The target is an ArnR1-like winged helix-turn-helix domain-containing protein from bacteria. Its site is largely helical: a hydrophobic stretch from leucine and methionine side chains, with aromatic and polar residues alongside.

Target sequence: MNIGLDGKAVSGATGKQKASVGQRRSNIEIIADMLRVGENGAGKTEIMYTANMSYHQIQKYLEYLVNQGFINKINIDNTMIAYQVTEPGFKLLKAIDTLLEMLESAEDAKR

The starting design is a 75-residue, three-helix minibinder that meets this site mainly through helices 1 and 3.

Starting binder: SFDEYYEQFKVLLQLFRGSGNEEAAKNYKKYLEEFKKAMKKAKKAKSEEEKKEIEKEMIKLQRKMLEELDKVMDN

Modelled complex:
Amino acid sequence: MNIGLDGKAVSGATGKQKASVGQRRSNIEIIADMLRVGENGAGKTEIMYTANMSYHQIQKYLEYLVNQGFINKINIDNTMIAYQVTEPGFKLLKAIDTLLEMLESAEDAKR
Amino acid sequence: SFDEYYEQFKVLLQLFRGSGNEEAAKNYKKYLEEFKKAMKKAKKAKSEEEKKEIEKEMIKLQRKMLEELDKVMDN
Repeated sequence: MNIGLDGKAVSGATGKQKASVGQRRSNIEIIADMLRVGENGAGKTEIMYTANMSYHQIQKYLEYLVNQGFINKINIDNTMIAYQVTEPGFKLLKAIDTLLEMLESAEDAKR
Repeated sequence: SFDEYYEQFKVLLQLFRGSGNEEAAKNYKKYLEEFKKAMKKAKKAKSEEEKKEIEKEMIKLQRKMLEELDKVMDN
């Protein structure tokens, strides 16, 4: 009966959790995930769901990224806000990915 | 290339400008300077053994830089 709880434990369907070693993503990995979702524009809820963040966390992180110019807050109309990654935001994402890829390669070569 | 890695790690400094964690920013910049020095040493290395040892140092520096970056959203 408790399969719902354990079913998520069996969610080996996510398969590729190697970057998430230690079960918890680093803050920089979370930021990268947010930027990826926002590359073509996204609402706050879509970013929060896809980057697996609490509502409090996404509000804090989005405010930070918008204030620093990595994401633009765009009012579509009175009821819809989209967040679009800026050119500096794309460069930031590339930098994060580069760092993580280099470390991933080093872990594979580690003896 | 390590030149590309260095350029990208400089971009990541921007994350600290809005952060209240000055200690992490200071440490990150220190490791970034050490990374640049190691990169120059690797370019002047006389053997593949020396180059490999320097590259291992550079990877350790990257790990340290990632640890400081992870603190950027910490209070």

All structures and binding effects here are predicted; none are measured. Each step mutates the best design so far and is compared with it.

## Step 1: Arg17→Asp

Following Arg17→Asp, the complex is predicted to be about equally stable. Either side chain in this binder loop only grazes the target's Gln68, which probably explains why reversing the charge matters so little. Arg17 stays.

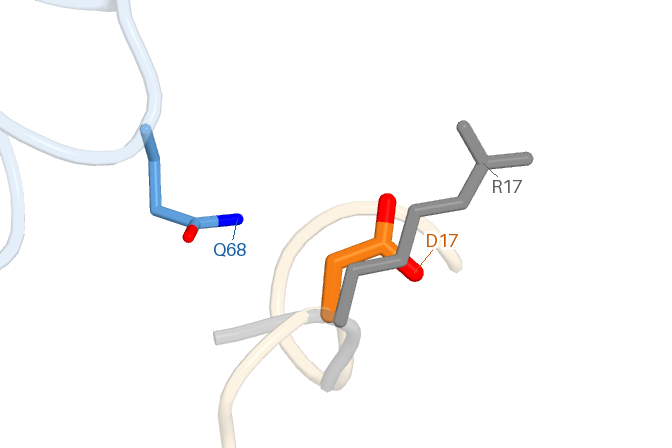
Arg17→Asp near target Gln68, with the old side chain gray, the new one orange and target residues blue. These views use one predicted model apiece and draw its polar contacts as dashes; only those that persist from model to model count as bonds in the text.

## Step 2: Ile59→Leu

With Ile59→Leu, predicted binding is essentially unchanged. Both isomers rest against the target's Ala106 from helix 3, so the branch point seems unimportant. The mutation is not kept.

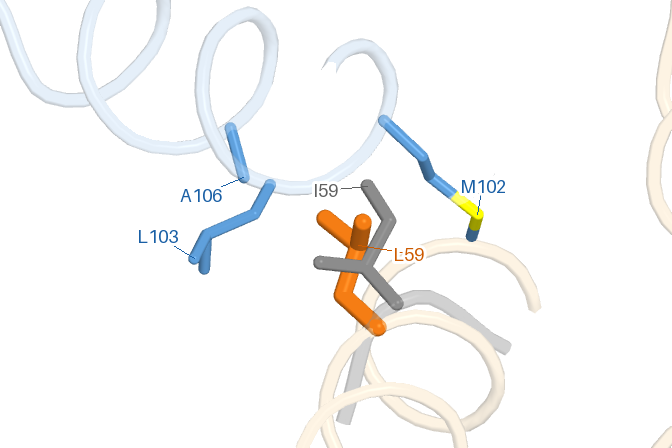
Ile59→Leu beside target Met102, Leu103 and Ala106.

## Step 3: Ile59→Val

Given Ile59→Val, the variant is expected to bind about as well as the best design so far. Valine is a carbon shorter yet still reaches target Ala106, suggesting that a modest aliphatic group suffices. Ile59 stays.

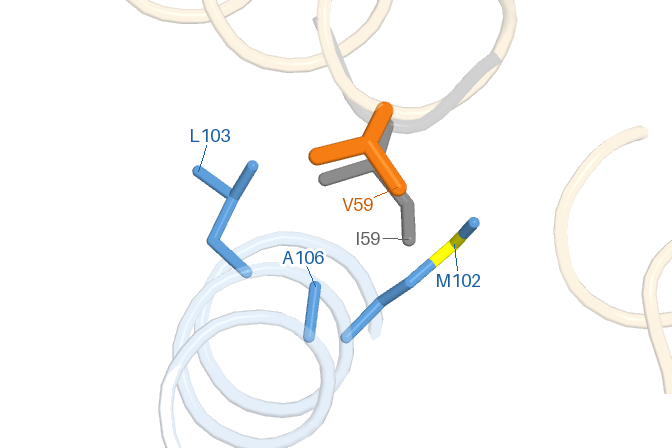
Ile59→Val beside target Met102, Leu103 and Ala106.

## Step 4: Met39→Ala

Following Met39→Ala, the modelled complex is more stable, and the mutation is carried forward. Neither residue at this helix 2 position steadily touches the target. Elsewhere, binder Gln8 gains a hydrogen bond to the backbone of target Ala95, binder Phe9 meets target Thr98, and binder Arg17 forms a backbone hydrogen bond with target Tyr64. The effect looks indirect; perhaps the smaller side chain lets the helices settle differently.

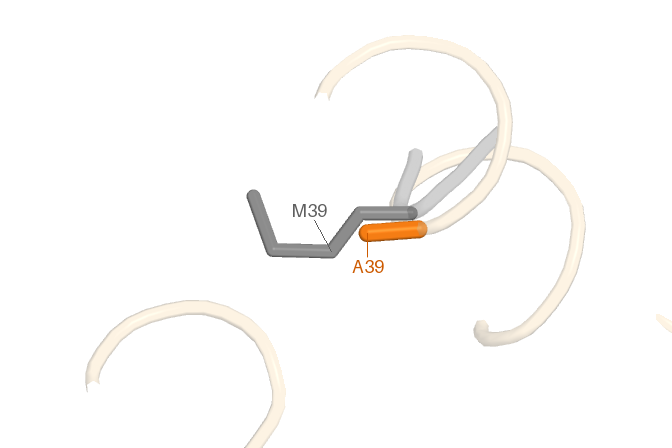
Met39→Ala, with no target residue close enough to draw.

## Step 5: Val11→Ile

Val11→Ile leaves predicted binding much as it was. Both residues lie against target Ala95 from helix 1, and the extra carbon finds no new partner. Contacts elsewhere shift without net benefit, and Val11 stays.

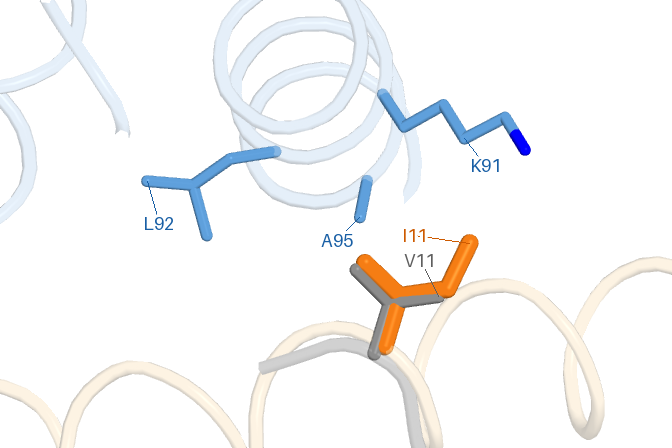
Val11→Ile near target Lys91, Leu92 and Ala95.

## Step 6: Tyr5→Ser + Gln8→Phe + Arg17→Glu + Leu66→Met

Given these four mutations, the variant is expected to bind less well than the best design so far. On helix 1, Ser5 loses the tyrosine's contact with target Thr98, while Phe8 gives up target Lys94 and cannot make glutamine's hydrogen bond to Ala95. The backbone bond from position 17 moves from target Tyr64 to Gln68. On helix 3, Met66 keeps target Ile28 and Leu103 but loses Leu99 and Leu100. Thinner packing is a plausible cause, though no single mutation can be blamed. All are dropped.

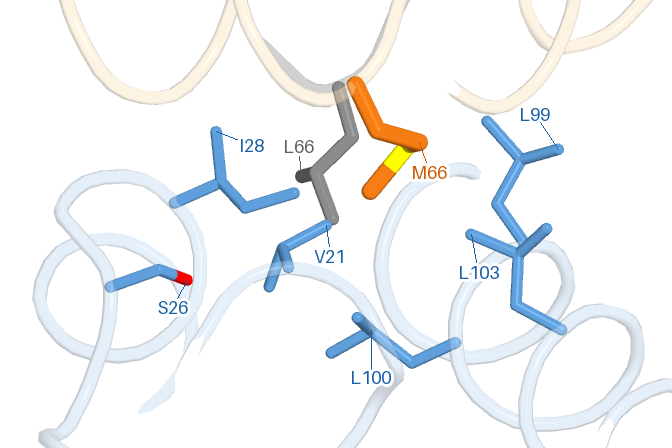
Leu66→Met among target Ser26, Ile28, Leu99, Leu100 and Leu103.

## Step 7: Gln62→His

Following Gln62→His, the complex is predicted to be less stable. Histidine keeps glutamine's contacts from helix 3 to target Leu99, Met102 and Leu103, even adding a hydrogen bond to the Leu99 backbone. However, binder Phe9, Arg17 and Ile59 each lose a contact. The rigid ring may fit awkwardly here and disturb the wider interface, and it is not kept.

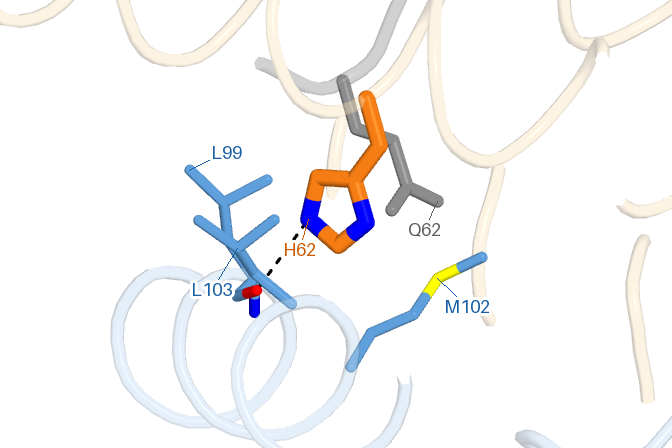
Gln62→His against target Leu99, Met102 and Leu103.

## Step 8: Arg63→Lys

For Arg63→Lys, the prediction is little change in binding. Arginine on helix 3 forms a salt bridge with target Glu107 but also sits near the like-charged Lys110. Lysine loses both interactions and only brushes Leu103 and Glu107, so the lost attraction and relieved repulsion may cancel. Arg63 stays.

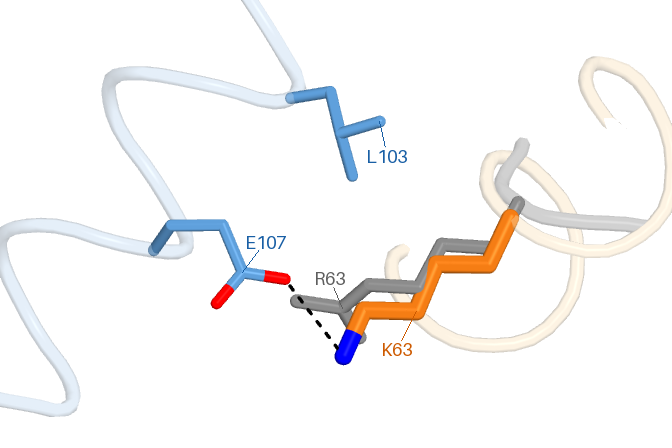
Arg63→Lys near target Leu103 and Glu107.

## Step 9: Leu12→Gln + Arg17→Gln + Arg63→Leu + Val72→Ala

Given this combination, the variant is expected to fall far short of the best design so far. It has no reliable bound arrangement, so only the old contacts can be read. Leu12 sits against target Ala95, Ile96 and Leu99; Arg17 bonds through the backbone to target Tyr64, which Val72 grazes; and Arg63 pairs with target Glu107. Putting a polar amide on Leu12's hydrophobic patch is the likeliest culprit, but it is not tested alone. The set is discarded.

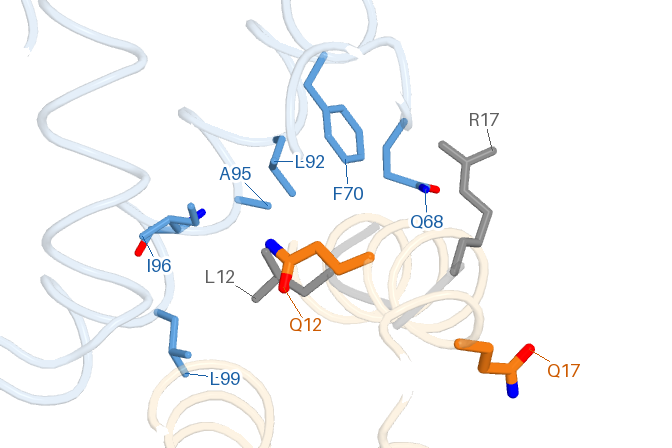
Leu12→Gln and Arg17→Gln laid onto the earlier design's pose, near target Gln68, Phe70, Ala95, Ile96 and Leu99.

## Step 10: Leu66→Lys

Following Leu66→Lys, the predicted complex is more stable, and lysine is carried forward. Leucine touches target Ile28, Leu99, Leu100 and Leu103. Lysine keeps all but Leu99 and adds a hydrogen bond to target Ser26, which binder Asp70 now also bonds to. Lysine seems suited to this border between hydrophobic and polar surface, since its carbon chain can pack while its amine reaches a partner.

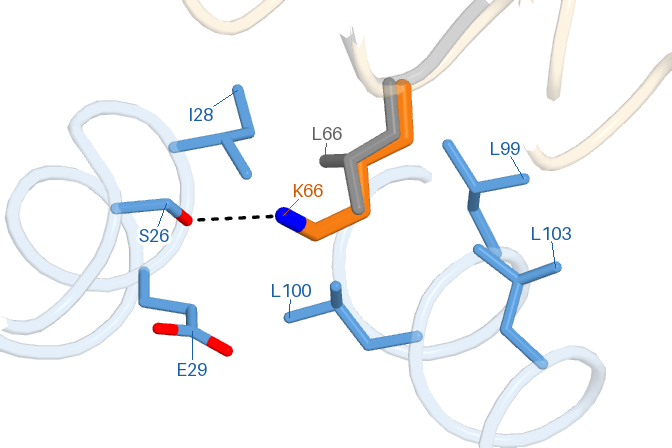
Leu66→Lys among target Ser26, Ile28, Leu99, Leu100 and Leu103.

## Step 11: Tyr5→Trp + Leu12→Phe + Gln14→Met + Met73→Asn

Together, these mutations weaken predicted binding. On helix 1, Phe12 adds target Leu92 and Leu99, and Met14 adds target Pro88, but Trp5 loses target Thr98. Near the binder's C terminus, Asn73 loses methionine's contact with target Tyr61, and the bond from binder Lys66 to target Ser26 also disappears. Extra bulk on helix 1 apparently fails to offset the losses, though the individual effects are unresolved. None is kept.

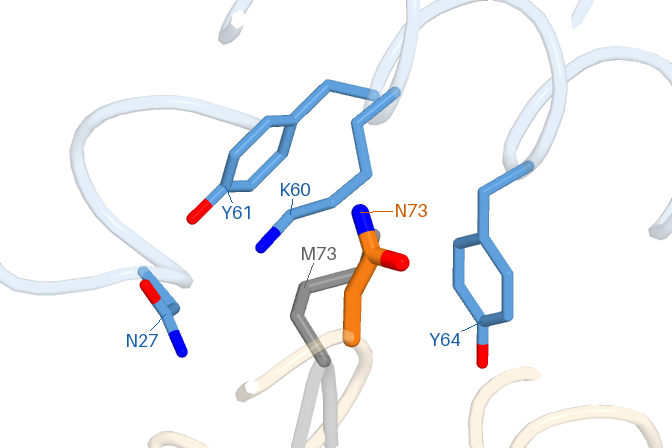
Met73→Asn beside target Asn27, Lys60, Tyr61 and Tyr64.

## Step 12: Tyr5→Ile

Given Tyr5→Ile, the variant is expected to match the best design so far. Isoleucine retains target Met102 and loses Thr98, while binder Leu69 picks up target Ile28. The aromatic ring appears dispensable, but with no gain, Tyr5 stays.

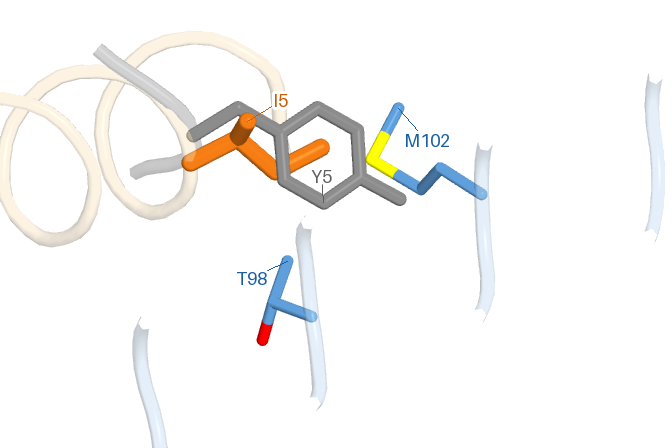
Tyr5→Ile near target Thr98 and Met102.

## Step 13: Ala42→Tyr

Following Ala42→Tyr, the modelled complex is about as stable as before. Neither side chain on helix 2 makes a lasting target contact, and the small shifts elsewhere bring no net gain. Ala42 stays.

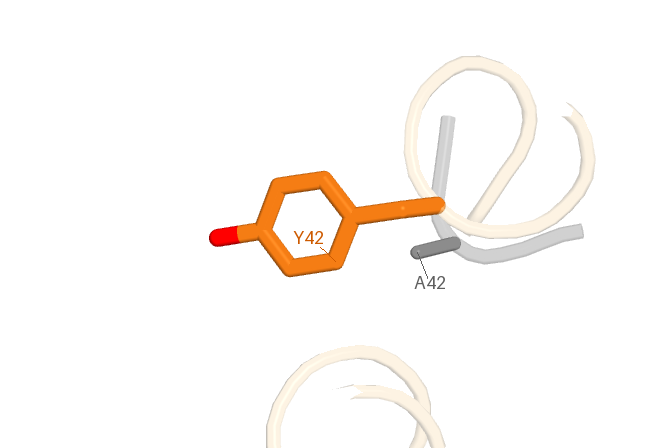
Ala42→Tyr, with no target residue within drawing range.

## Step 14: Lys29→Arg

Lys29→Arg makes no clear difference to predicted binding. It preserves the charge at another helix 2 position with no steady target partner, and it is not kept.

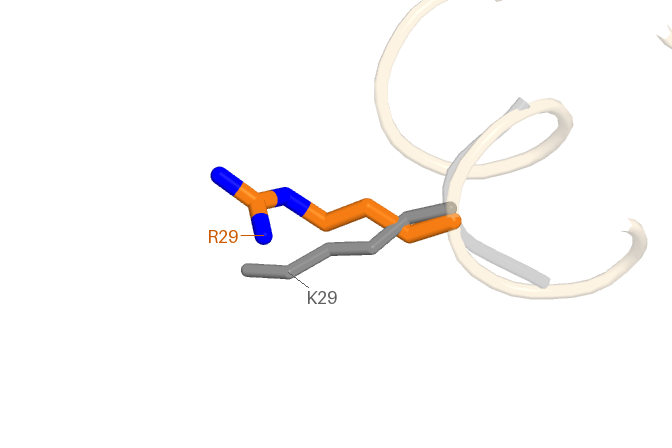
Lys29→Arg, with no target residue near enough to show.

## Step 15: Val11→Ile + Gln14→Ser + Glu53→Lys + Met73→Phe

Given these mutations, the variant is expected to bind on a par with the best design so far. Ile11 adds target Lys91, Ser14 largely withdraws from target Phe70, and position 53 remains out of contact. Phe73 keeps methionine's packing against target Lys60, Tyr61 and Tyr64 and adds Ile31, but loses the backbone bond to Lys60. Gains and losses may balance, and the set is not adopted.

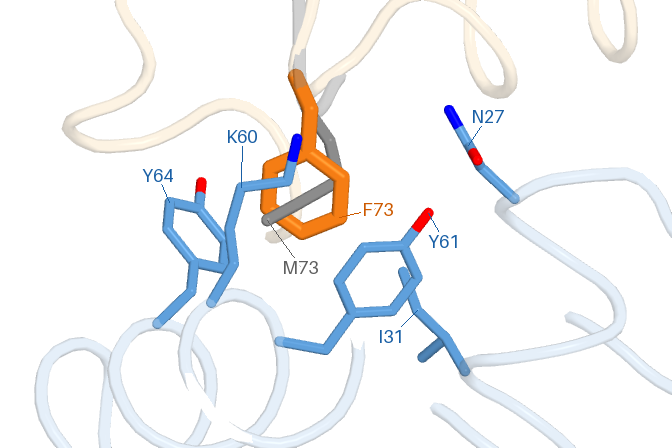
Met73→Phe among target Asn27, Ile31, Lys60, Tyr61 and Tyr64.

## Step 16: Lys66→Met

Following Lys66→Met, the complex is predicted to be less stable. Methionine recovers target Leu99 but loses the hydrogen bond to Ser26, and binder Asp70 loses its bonds to target Ser26 and the Ile28 backbone. With leucine also faring worse than lysine, the polar tip appears more valuable than extra hydrophobic contact. Lys66 stays.

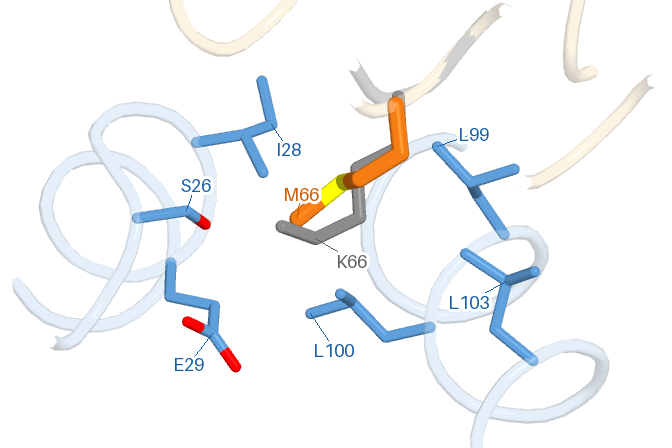
Lys66→Met among target Ser26, Ile28, Leu99, Leu100 and Leu103.

## Step 17: Leu15→Met + Ser19→Val + Gln62→Ala + Asp74→Glu

This combination improves predicted binding, and all four mutations are kept. Met15 on helix 1 preserves leucine's packing against target Leu92 and its backbone bond to Tyr64. In the loops, Val19 skims target Tyr64 and now Gln68, while Glu74, like aspartate, only grazes target Asn27. Ala62 pulls back from target Leu99, Met102 and Leu103, and binder Leu12 regains Leu99. Relief of crowding at position 62 would fit the histidine result, but the contacts offer no clear explanation and no mutation is isolated.

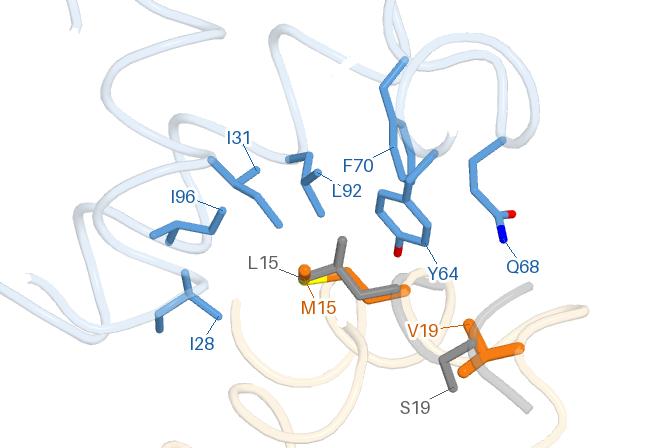
Leu15→Met and Ser19→Val near target Tyr64, Gln68, Phe70 and Leu92.

## What this target wants

The best design overall carries Leu15→Met + Ser19→Val + Met39→Ala + Gln62→Ala + Leu66→Lys + Asp74→Glu. It is predicted to bind far better than the start, with a confidently modelled interface.

Final binder: SFDEYYEQFKVLLQMFRGVGNEEAAKNYKKYLEEFKKAAKKAKKAKSEEEKKEIEKEMIKLARKMKEELDKVMEN

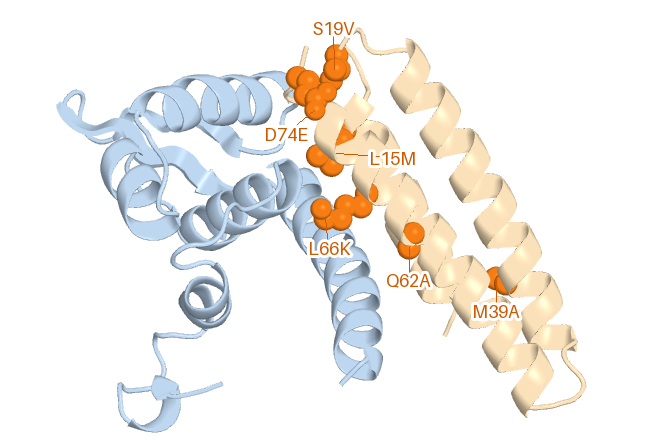
The final complex, with the target pale blue, the binder pale orange and side chains that differ from the start as orange spheres.

The predictions favor a hydrophobic face on binder helix 1, with Phe9, Leu12 and Met15 covering the target from Leu92 to Met102, and Gln8 bonding to the backbone of target Ala95. On helix 3, they favor a long side chain with a polar tip at position 66, where lysine spans the target's leucines and Ser26. Nearby, binder Asp70 bonds to target Asn27 and Ile28, and Met73 lies against target Tyr61 and Tyr64, where a large nonpolar residue seems suitable.

Binder positions 5, 11 and 59 tolerate the aliphatic swaps tried singly, and the salt bridge from position 63 appears optional. Alanine is favored over methionine at 39 and is accommodated at 62. The predictions argue against histidine at 62 and leucine or methionine at 66. More tentatively, since the evidence comes from combined mutations, they discourage polar residues at 12 and 73.